The target is the bacterial protein ApaG: MYSAETDQVSVTVEPHFIAKESNSGVDYYIYSYTITLKNNGRQNCQLISRHWVIRDGLGREEHVVGDGVVGKQPVIRPGETYSYRSGCPLATPTGSMRGTYHMQDQSGGRFEIKIPLFFLRPDCPRFSPTTSSSASALY

The starting binder is an 86-residue minibinder: SKEELKRILKLFYDAVEKAIKNASKKLKKKIKKLKKKAEKALDKGDYKTTFRNVIESYLALKEAGIKASNKMYNALVAIIWFVIDN

Here is the predicted structure of the unmutated complex.
Amino acid sequence: MYSAETDQVSVTVEPHFIAKESNSGVDYYIYSYTITLKNNGRQNCQLISRHWVIRDGLGREEHVVGDGVVGKQPVIRPGETYSYRSGCPLATPTGSMRGTYHMQDQSGGRFEIKIPLFFLRPDCPRFSPTTSSSASALY
Amino acid sequence: SKEELKRILKLFYDAVEKAIKNASKKLKKKIKKLKKKAEKALDKGDYKTTFRNVIESYLALKEAGIKASNKMYNALVAIIWFVIDN
Repeated sequence: MYSAETDQVSVTVEPHFIAKESNSGVDYYIYSYTITLKNNGRQNCQLISRHWVIRDGLGREEHVVGDGVVGKQPVIRPGETYSYRSGCPLATPTGSMRGTYHMQDQSGGRFEIKIPLFFLRPDCPRFSPTTSSSASALY
Repeated sequence: SKEELKRILKLFYDAVEKAIKNASKKLKKKIKKLKKKAEKALDKGDYKTTFRNVIESYLALKEAGIKASNKMYNALVAIIWFVIDN
């Protein structure tokens, strides 16, 4: 489990290994991760966009930038959490992810929060389909 | 449902085809083959084969240094979870 806090908003990441798959002799590794944001501040904050940096085991980096997470731009009230799941396919057995969320406060001011660097490895805990979730898995 | 996956698959490959517009002939031909395999598998209800060809398509773009758009990545993730859930 990986965690960071920026401007009283905490970000917790729980990666899971889903599967090693093969297609036409090409191996790839599927990971999922659960993100939990908690607003420890005194004002509402809204998630506007995210910027992911995905690095594979050969050092190749990919950037994913876009509005929202799982099709939503949630408002997180003081003391509330928001959780969502997403996935990451890799051409290598291992990799890492890091990034930022771009947020907006109640005054319309913009600020950035850090997503902690986390590792994707086959020894990550396995995905458990029996774990309940209130949020859509779509990203 | 099968119809929902068909819609998401179209979104994914529309985004891929935009991204490879100026790519090599070799990559375009590879994507055309992978797209055809994914579509044929989906028509049969073979969601795992659909998924495998989608993932290979995405990784081929990454190998070629082509950046995934937000639409492409969102569709990719939606396909991953559809297959996990079904």

All structures and binding effects here are computed estimates that only experiments could confirm.

Does binding get worse or better when the starting design, the first template, receives Y58L+A68L? Much worse, the prediction says. In the template, binder Y58 on helix 3 hydrogen-bonds to target E62 and rests against target P89, while loop residue A68 only grazes that glutamate. The mutant cannot be placed reliably on the target. Leucine lacks tyrosine's hydroxyl, which may matter, but either substitution could be responsible.

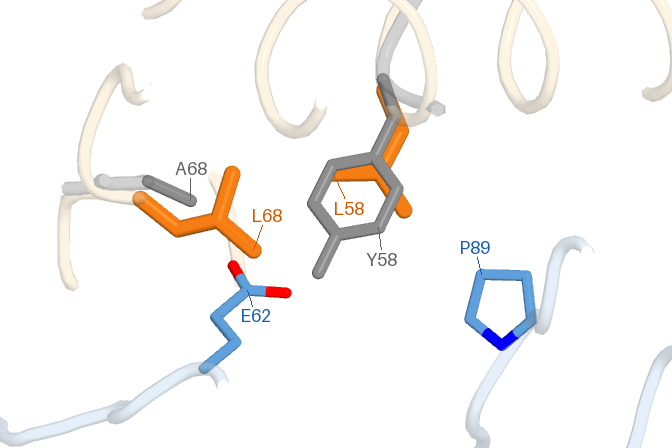
Y58L+A68L near target E62 and P89, with old side chains in gray, new ones in orange and target residues in blue. Each close-up shows one of several predicted models, with close polar atoms joined by dashes; the discussion ignores those that don't recur across predictions.

Does I55Y+L76F leave the binder's affinity intact? No, predicted affinity drops. Binder I55 on helix 3 nestles among target Y28, I30 and P89, and binder L76 reaches the same proline from helix 4. No dependable binding mode emerges for the mutant, so crowding by the larger aromatic rings is only an inference.

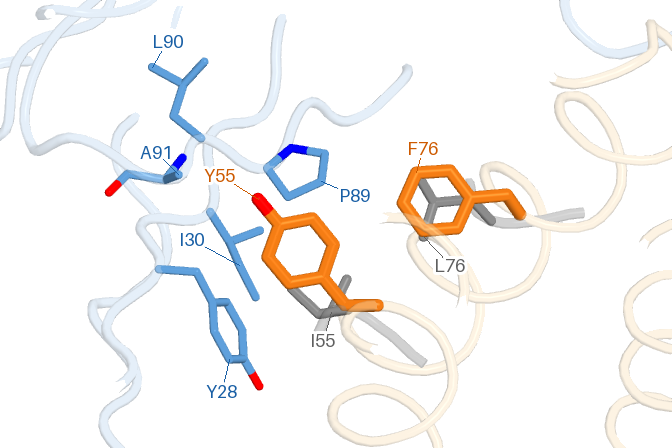
I55Y+L76F with target Y28, I30, P89, L90 and A91.

What is the expected outcome of Y73Q relative to the template? Binding is likely impaired. Binder Y73 on helix 4 lies against target V64 and hydrogen-bonds to the backbone of target G87. Glutamine gives up both for a hydrogen bond to target R50, apparently a poor exchange for a ring that supplies packing and a polar tip together.

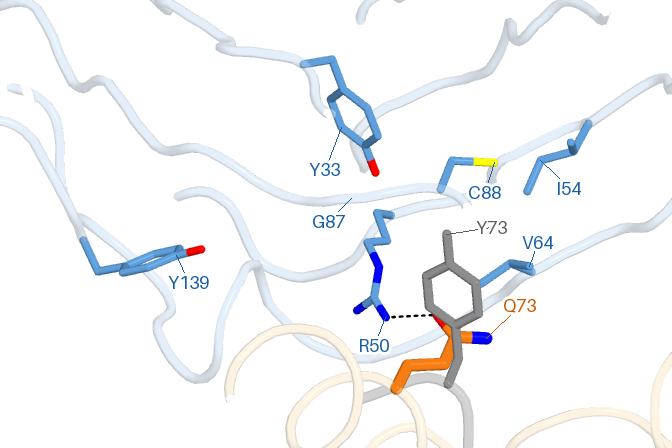
Y73Q among target R50, I54, V64 and G87.

Is the I55K mutant a tighter or a looser binder than the template? Far looser, as modelled. Lysine brings a charge to where isoleucine meets target Y28, I30 and P89. The mutant's placement is uncertain, but burying a charge in this largely nonpolar patch is plausibly costly.

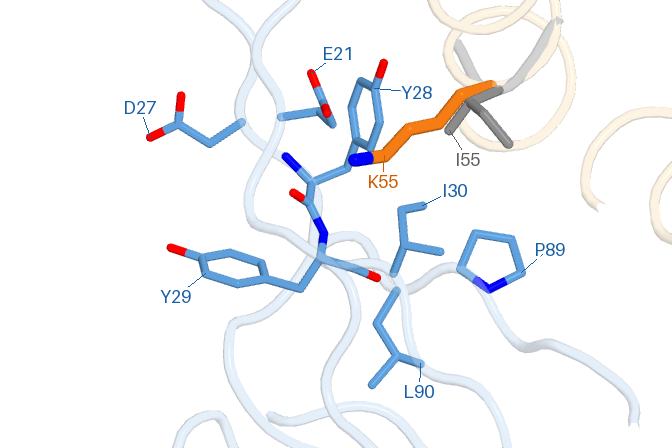
I55K laid onto the template's pose, near target Y28, I30 and P89.

Does binding get worse or better with W81L? Much better, by prediction, and this mutant becomes the template. On binder helix 4, tryptophan contacts target S32, R85, S86 and F127. Leucine keeps target R85 and S86 and picks up L138. A smaller hydrophobic side chain may let the helix settle more comfortably against the target's strands.

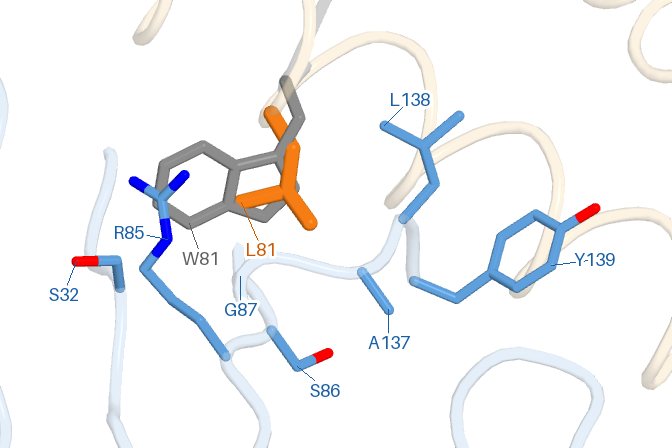
W81L beside target S32, R85, S86 and L138.

Does Y58N+Y73M leave affinity intact? No, computed affinity falls sharply. Binder N58 loses the hydrogen bond to target E62 and only brushes P89, while binder M73 keeps none of tyrosine's hold on target I54, V64 and G87. Binder N74 also lets go of target R50, and binder L76 of target P89. Removing both rings seems to loosen their surroundings, though their shares cannot be separated.

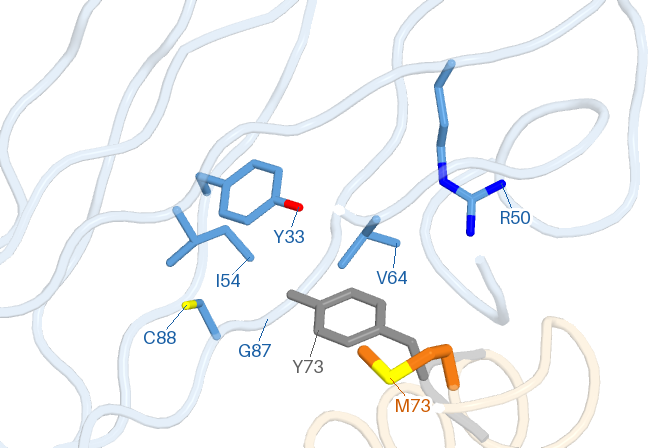
Y73M with target R50, I54, V64 and G87.

How is R52S expected to compare with the template? It is likely comparable, and the template stays. Binder position 52 loses its salt bridge to target E21 and its backbone hydrogen bond to target N23. Serine still touches that asparagine and hydrogen-bonds to target Y28, so the salt bridge appears either dispensable or compensated.

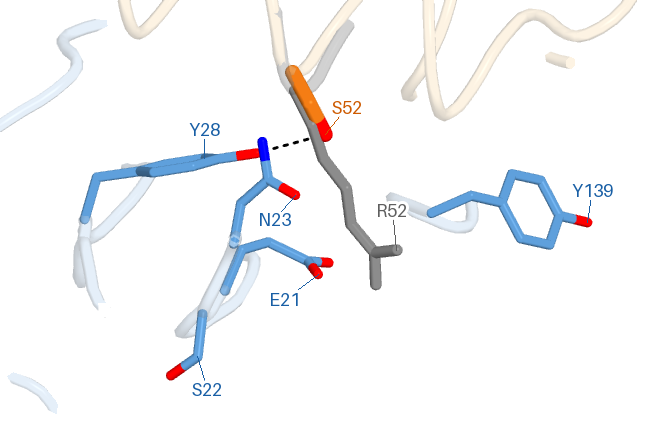
R52S near target E21, N23 and Y28.

Is E4D+Y73A a tighter or a looser binder than the template? Much looser, in the prediction. Binder E4 on helix 1 only skims target L138, and aspartate makes no lasting contact. Alanine at binder position 73 scarcely reaches target R50 and V64 and cannot replace the hydrogen bond to G87. Given Y73Q, the missing tyrosine is the likelier cause, although this pair does not isolate it.

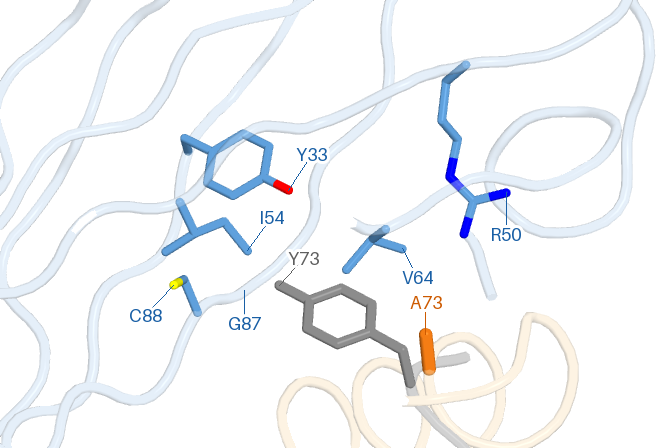
Y73A facing target R50, I54, V64 and G87.

Does F51L+E56V make binding worse or better? Better, according to the prediction, and both substitutions enter the template. Binder L51 touches target I30 more lightly than phenylalanine does, and binder V56 replaces a hydrogen bond to target N23 with packing. Binder Y58 gains packing against target E62, while binder R52 loses its backbone bond to target N23. A nonpolar side chain may suit position 56, but neither substitution can be credited alone.

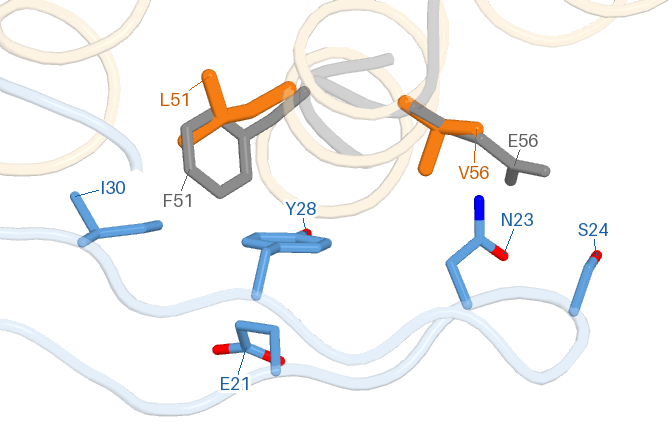
F51L+E56V with target N23, Y28 and I30.

Is affinity intact after K48Y+I84F? No, it is predicted to drop. Binder Y48 reaches target E21, where lysine has no stable partner. Binder F84 keeps target I18 but trades F127 for A19 and I30. Meanwhile binder R52 and V56 lose their packing against target N23, and binder N74 leaves target Y139. The bulkier rings may gain their contacts by shifting the binder away from others.

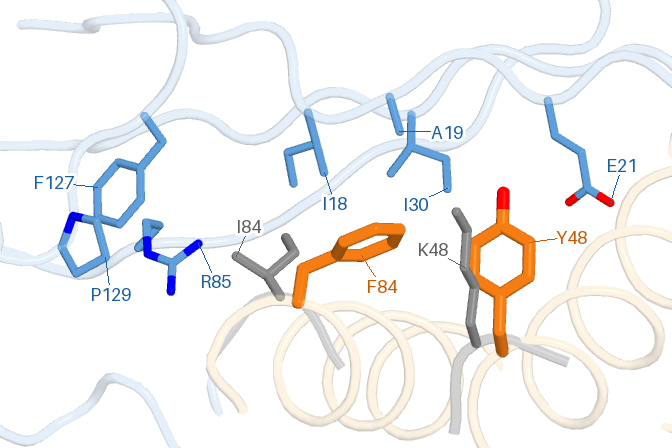
K48Y+I84F near target I18, A19, E21, I30 and F127.

What binding outcome is expected for I55L+L81Q? It is likely to be severely impaired. Binder L55 retains target Y28, I30 and P89, whereas binder Q81 hardly meets target R85 and S86 and loses Y139. The salt bridge from binder E63 to target R60 and the hydrogen bond from binder N70 to target R50 also vanish. The contacts point toward the polar glutamine, though the altered branching at position 55 may contribute.

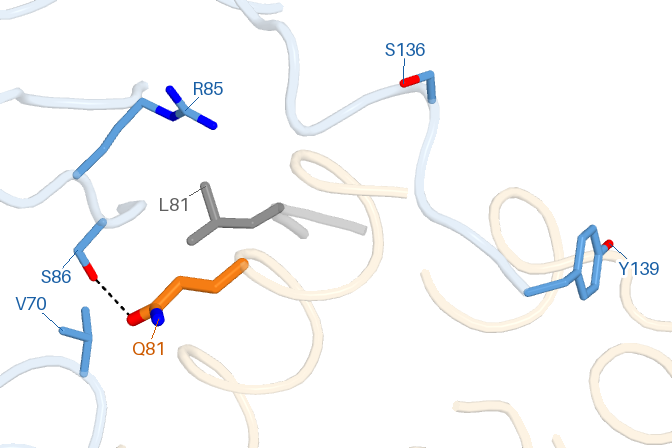
L81Q beside target R85, S86 and Y139.

Relative to the template, does E63K+Y73M bind more tightly or more loosely? More loosely, as computed. Reversing the charge at binder position 63 removes the salt bridge to target R60. Methionine at binder position 73 keeps only a faint touch on target V64, having neither ring nor hydroxyl. A new salt bridge between binder K62 and target E62 apparently fails to make up the difference.

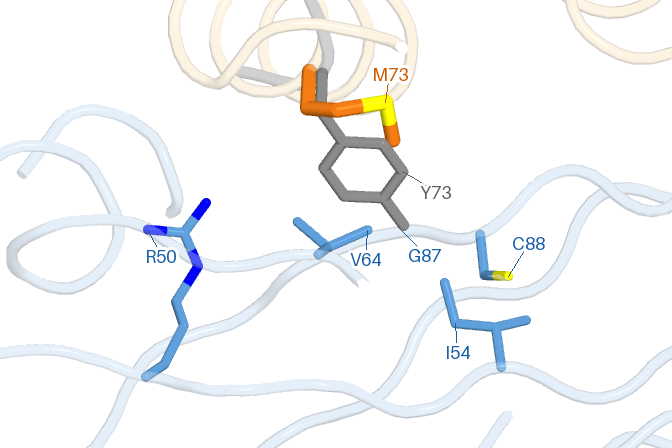
Y73M near target I54, V64 and G87.

Does binding get worse or better with R52M+I55V? Most likely neither, by prediction, so the template is retained. Binder M52 cannot form the salt bridge to target E21 but still lies along target N23 and Y28. Binder V55 loses target I30 while holding Y28 and P89. In this pairing, a smaller branched hydrophobic residue seems adequate at position 55.

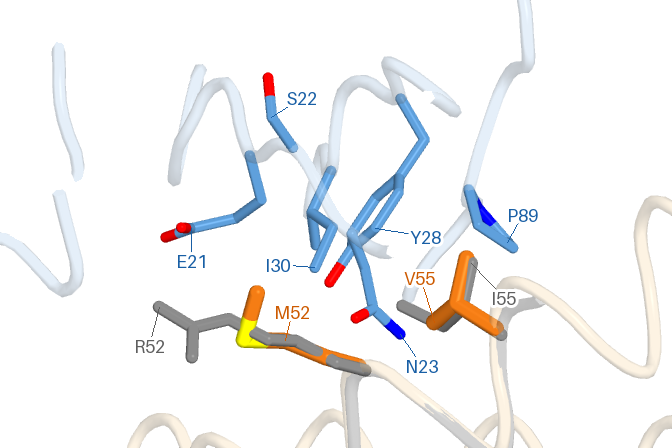
R52M+I55V with target E21, N23, Y28, I30 and P89.

Does L81N preserve affinity? No, modelled affinity declines. Asparagine hydrogen-bonds to both the backbone and side chain of target R85, but gives up leucine's packing against target S86 and Y139. Binder N74 and V77 lose that tyrosine too. Polar groups must shed water to pair up, which may be why the added hydrogen bonds do not repay the lost packing.

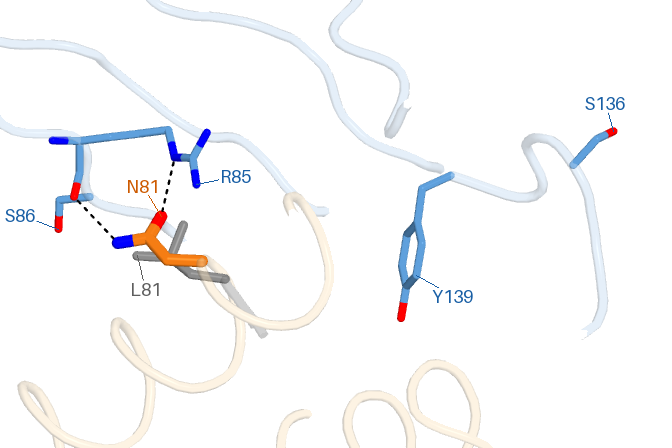
L81N next to target R85, S86 and Y139.

What is the expected outcome of L34W+L51M against the template? Binding is likely improved, and the mutant becomes the template. On binder helix 2, L34 has no persistent contact, whereas tryptophan reaches target loop residue S24 with both packing and a hydrogen bond. Flexible binder M51 sits against target I30, which leucine only grazes. Binder V56 also gains target V26, and binder E4 gains target L138. Either substitution, or both, could supply the benefit.

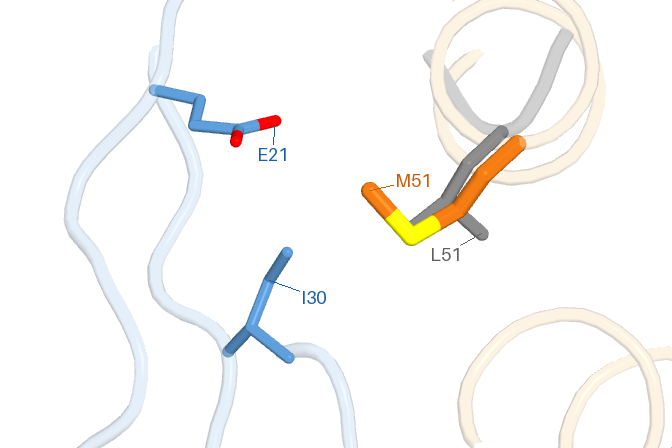
L51M with target E21 and I30.

Is E63Q+A68N a tighter or a looser binder? Neither: predicted affinity roughly matches the template, which is kept. Binder Q63 forfeits the salt bridge to target R60. Binder N68 hydrogen-bonds to and leans on target E62, where alanine offers only a backbone bond, and binder K62 forms a salt bridge with that glutamate. The gains and losses may cancel.

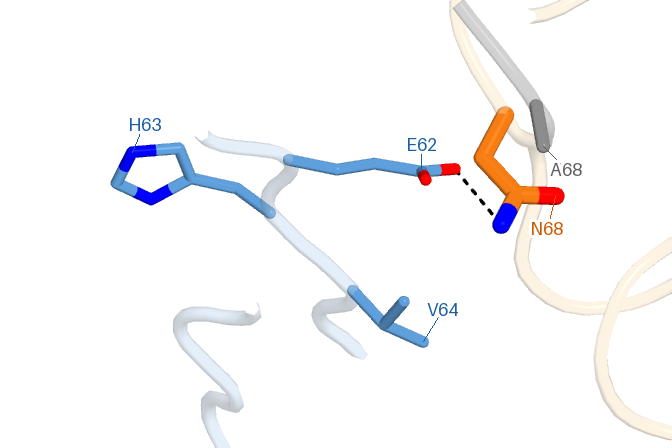
A68N near target E62, H63 and V64.

Does S1M make binding worse or better? Neither, in the prediction, and it is not carried forward. Both serine and methionine at the binder's N-terminus lack a steady target partner. Binder E4 loses its contact with target L138, suggesting that this contact matters little.

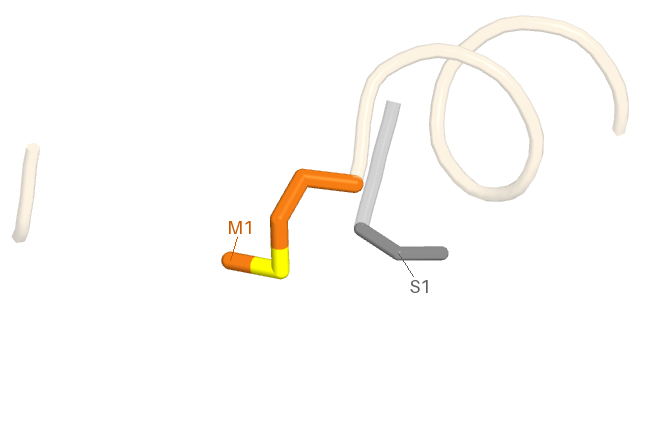
S1M, with no target residue close enough to draw.

Does Y58Q+L59G leave affinity intact? No, predicted affinity drops steeply. Binder Q58 only brushes target E62, losing tyrosine's hydrogen bond and its packing against target P89. Binder G59 surrenders nearly all of leucine's contact with target Y28 and A91, and binder W34 loses its packing against target S24. Lost side-chain surface is a plausible cause, and glycine may also destabilize helix 3.

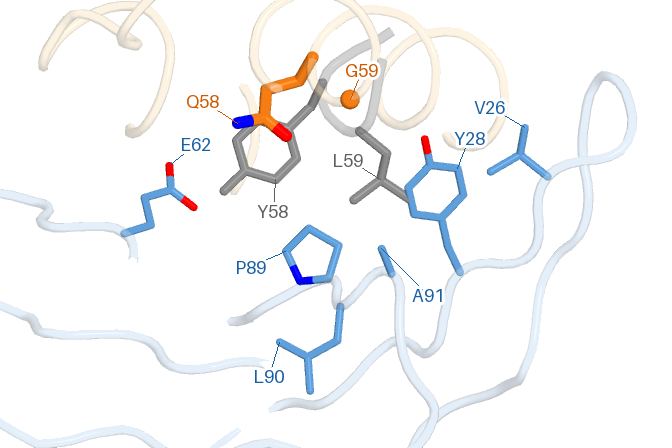
Y58Q+L59G among target Y28, E62, P89 and A91.

The best design carries L34W+F51M+E56V+W81L and is predicted to bind far better than the start: SKEELKRILKLFYDAVEKAIKNASKKLKKKIKKWKKKAEKALDKGDYKTTMRNVIVSYLALKEAGIKASNKMYNALVAIILFVIDN

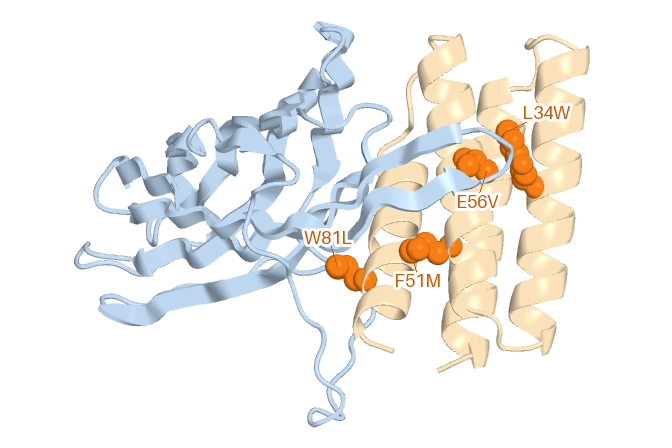
The final complex, with the target in pale blue, the binder in pale orange and side chains that differ from the start as orange spheres.

The predictions favor a binder that lays helices 3 and 4 across ApaG's strands. On helix 4, they favor tyrosine at position 73, covering target I54 and V64 while hydrogen-bonding to the backbone of G87. At position 81, against target R85 and S86, a medium aliphatic side chain is preferred: leucine outperforms both bulky tryptophan and polar asparagine.

On helix 3, they favor a branched hydrophobic residue, isoleucine or perhaps valine, at position 55 against target Y28 and P89. Paired substitutions also support keeping binder Y58 for target E62 and P89 and binder L59 for target Y28 and A91. With the same caveat, they support binder M51 by target I30, binder V56 by target N23 and V26, and binder W34 by target S24. The salt bridges from binder R52 and E63 look negotiable when other contacts replace them.

The predictions disfavor a lysine at binder position 55, polar amides at 81 and every tested replacement of Y73. Mutants that remove Y58, put glycine at 59, or add aromatic rings at 55 and 76 or at 48 and 84 also fare worse, although those substitutions appear only in pairs.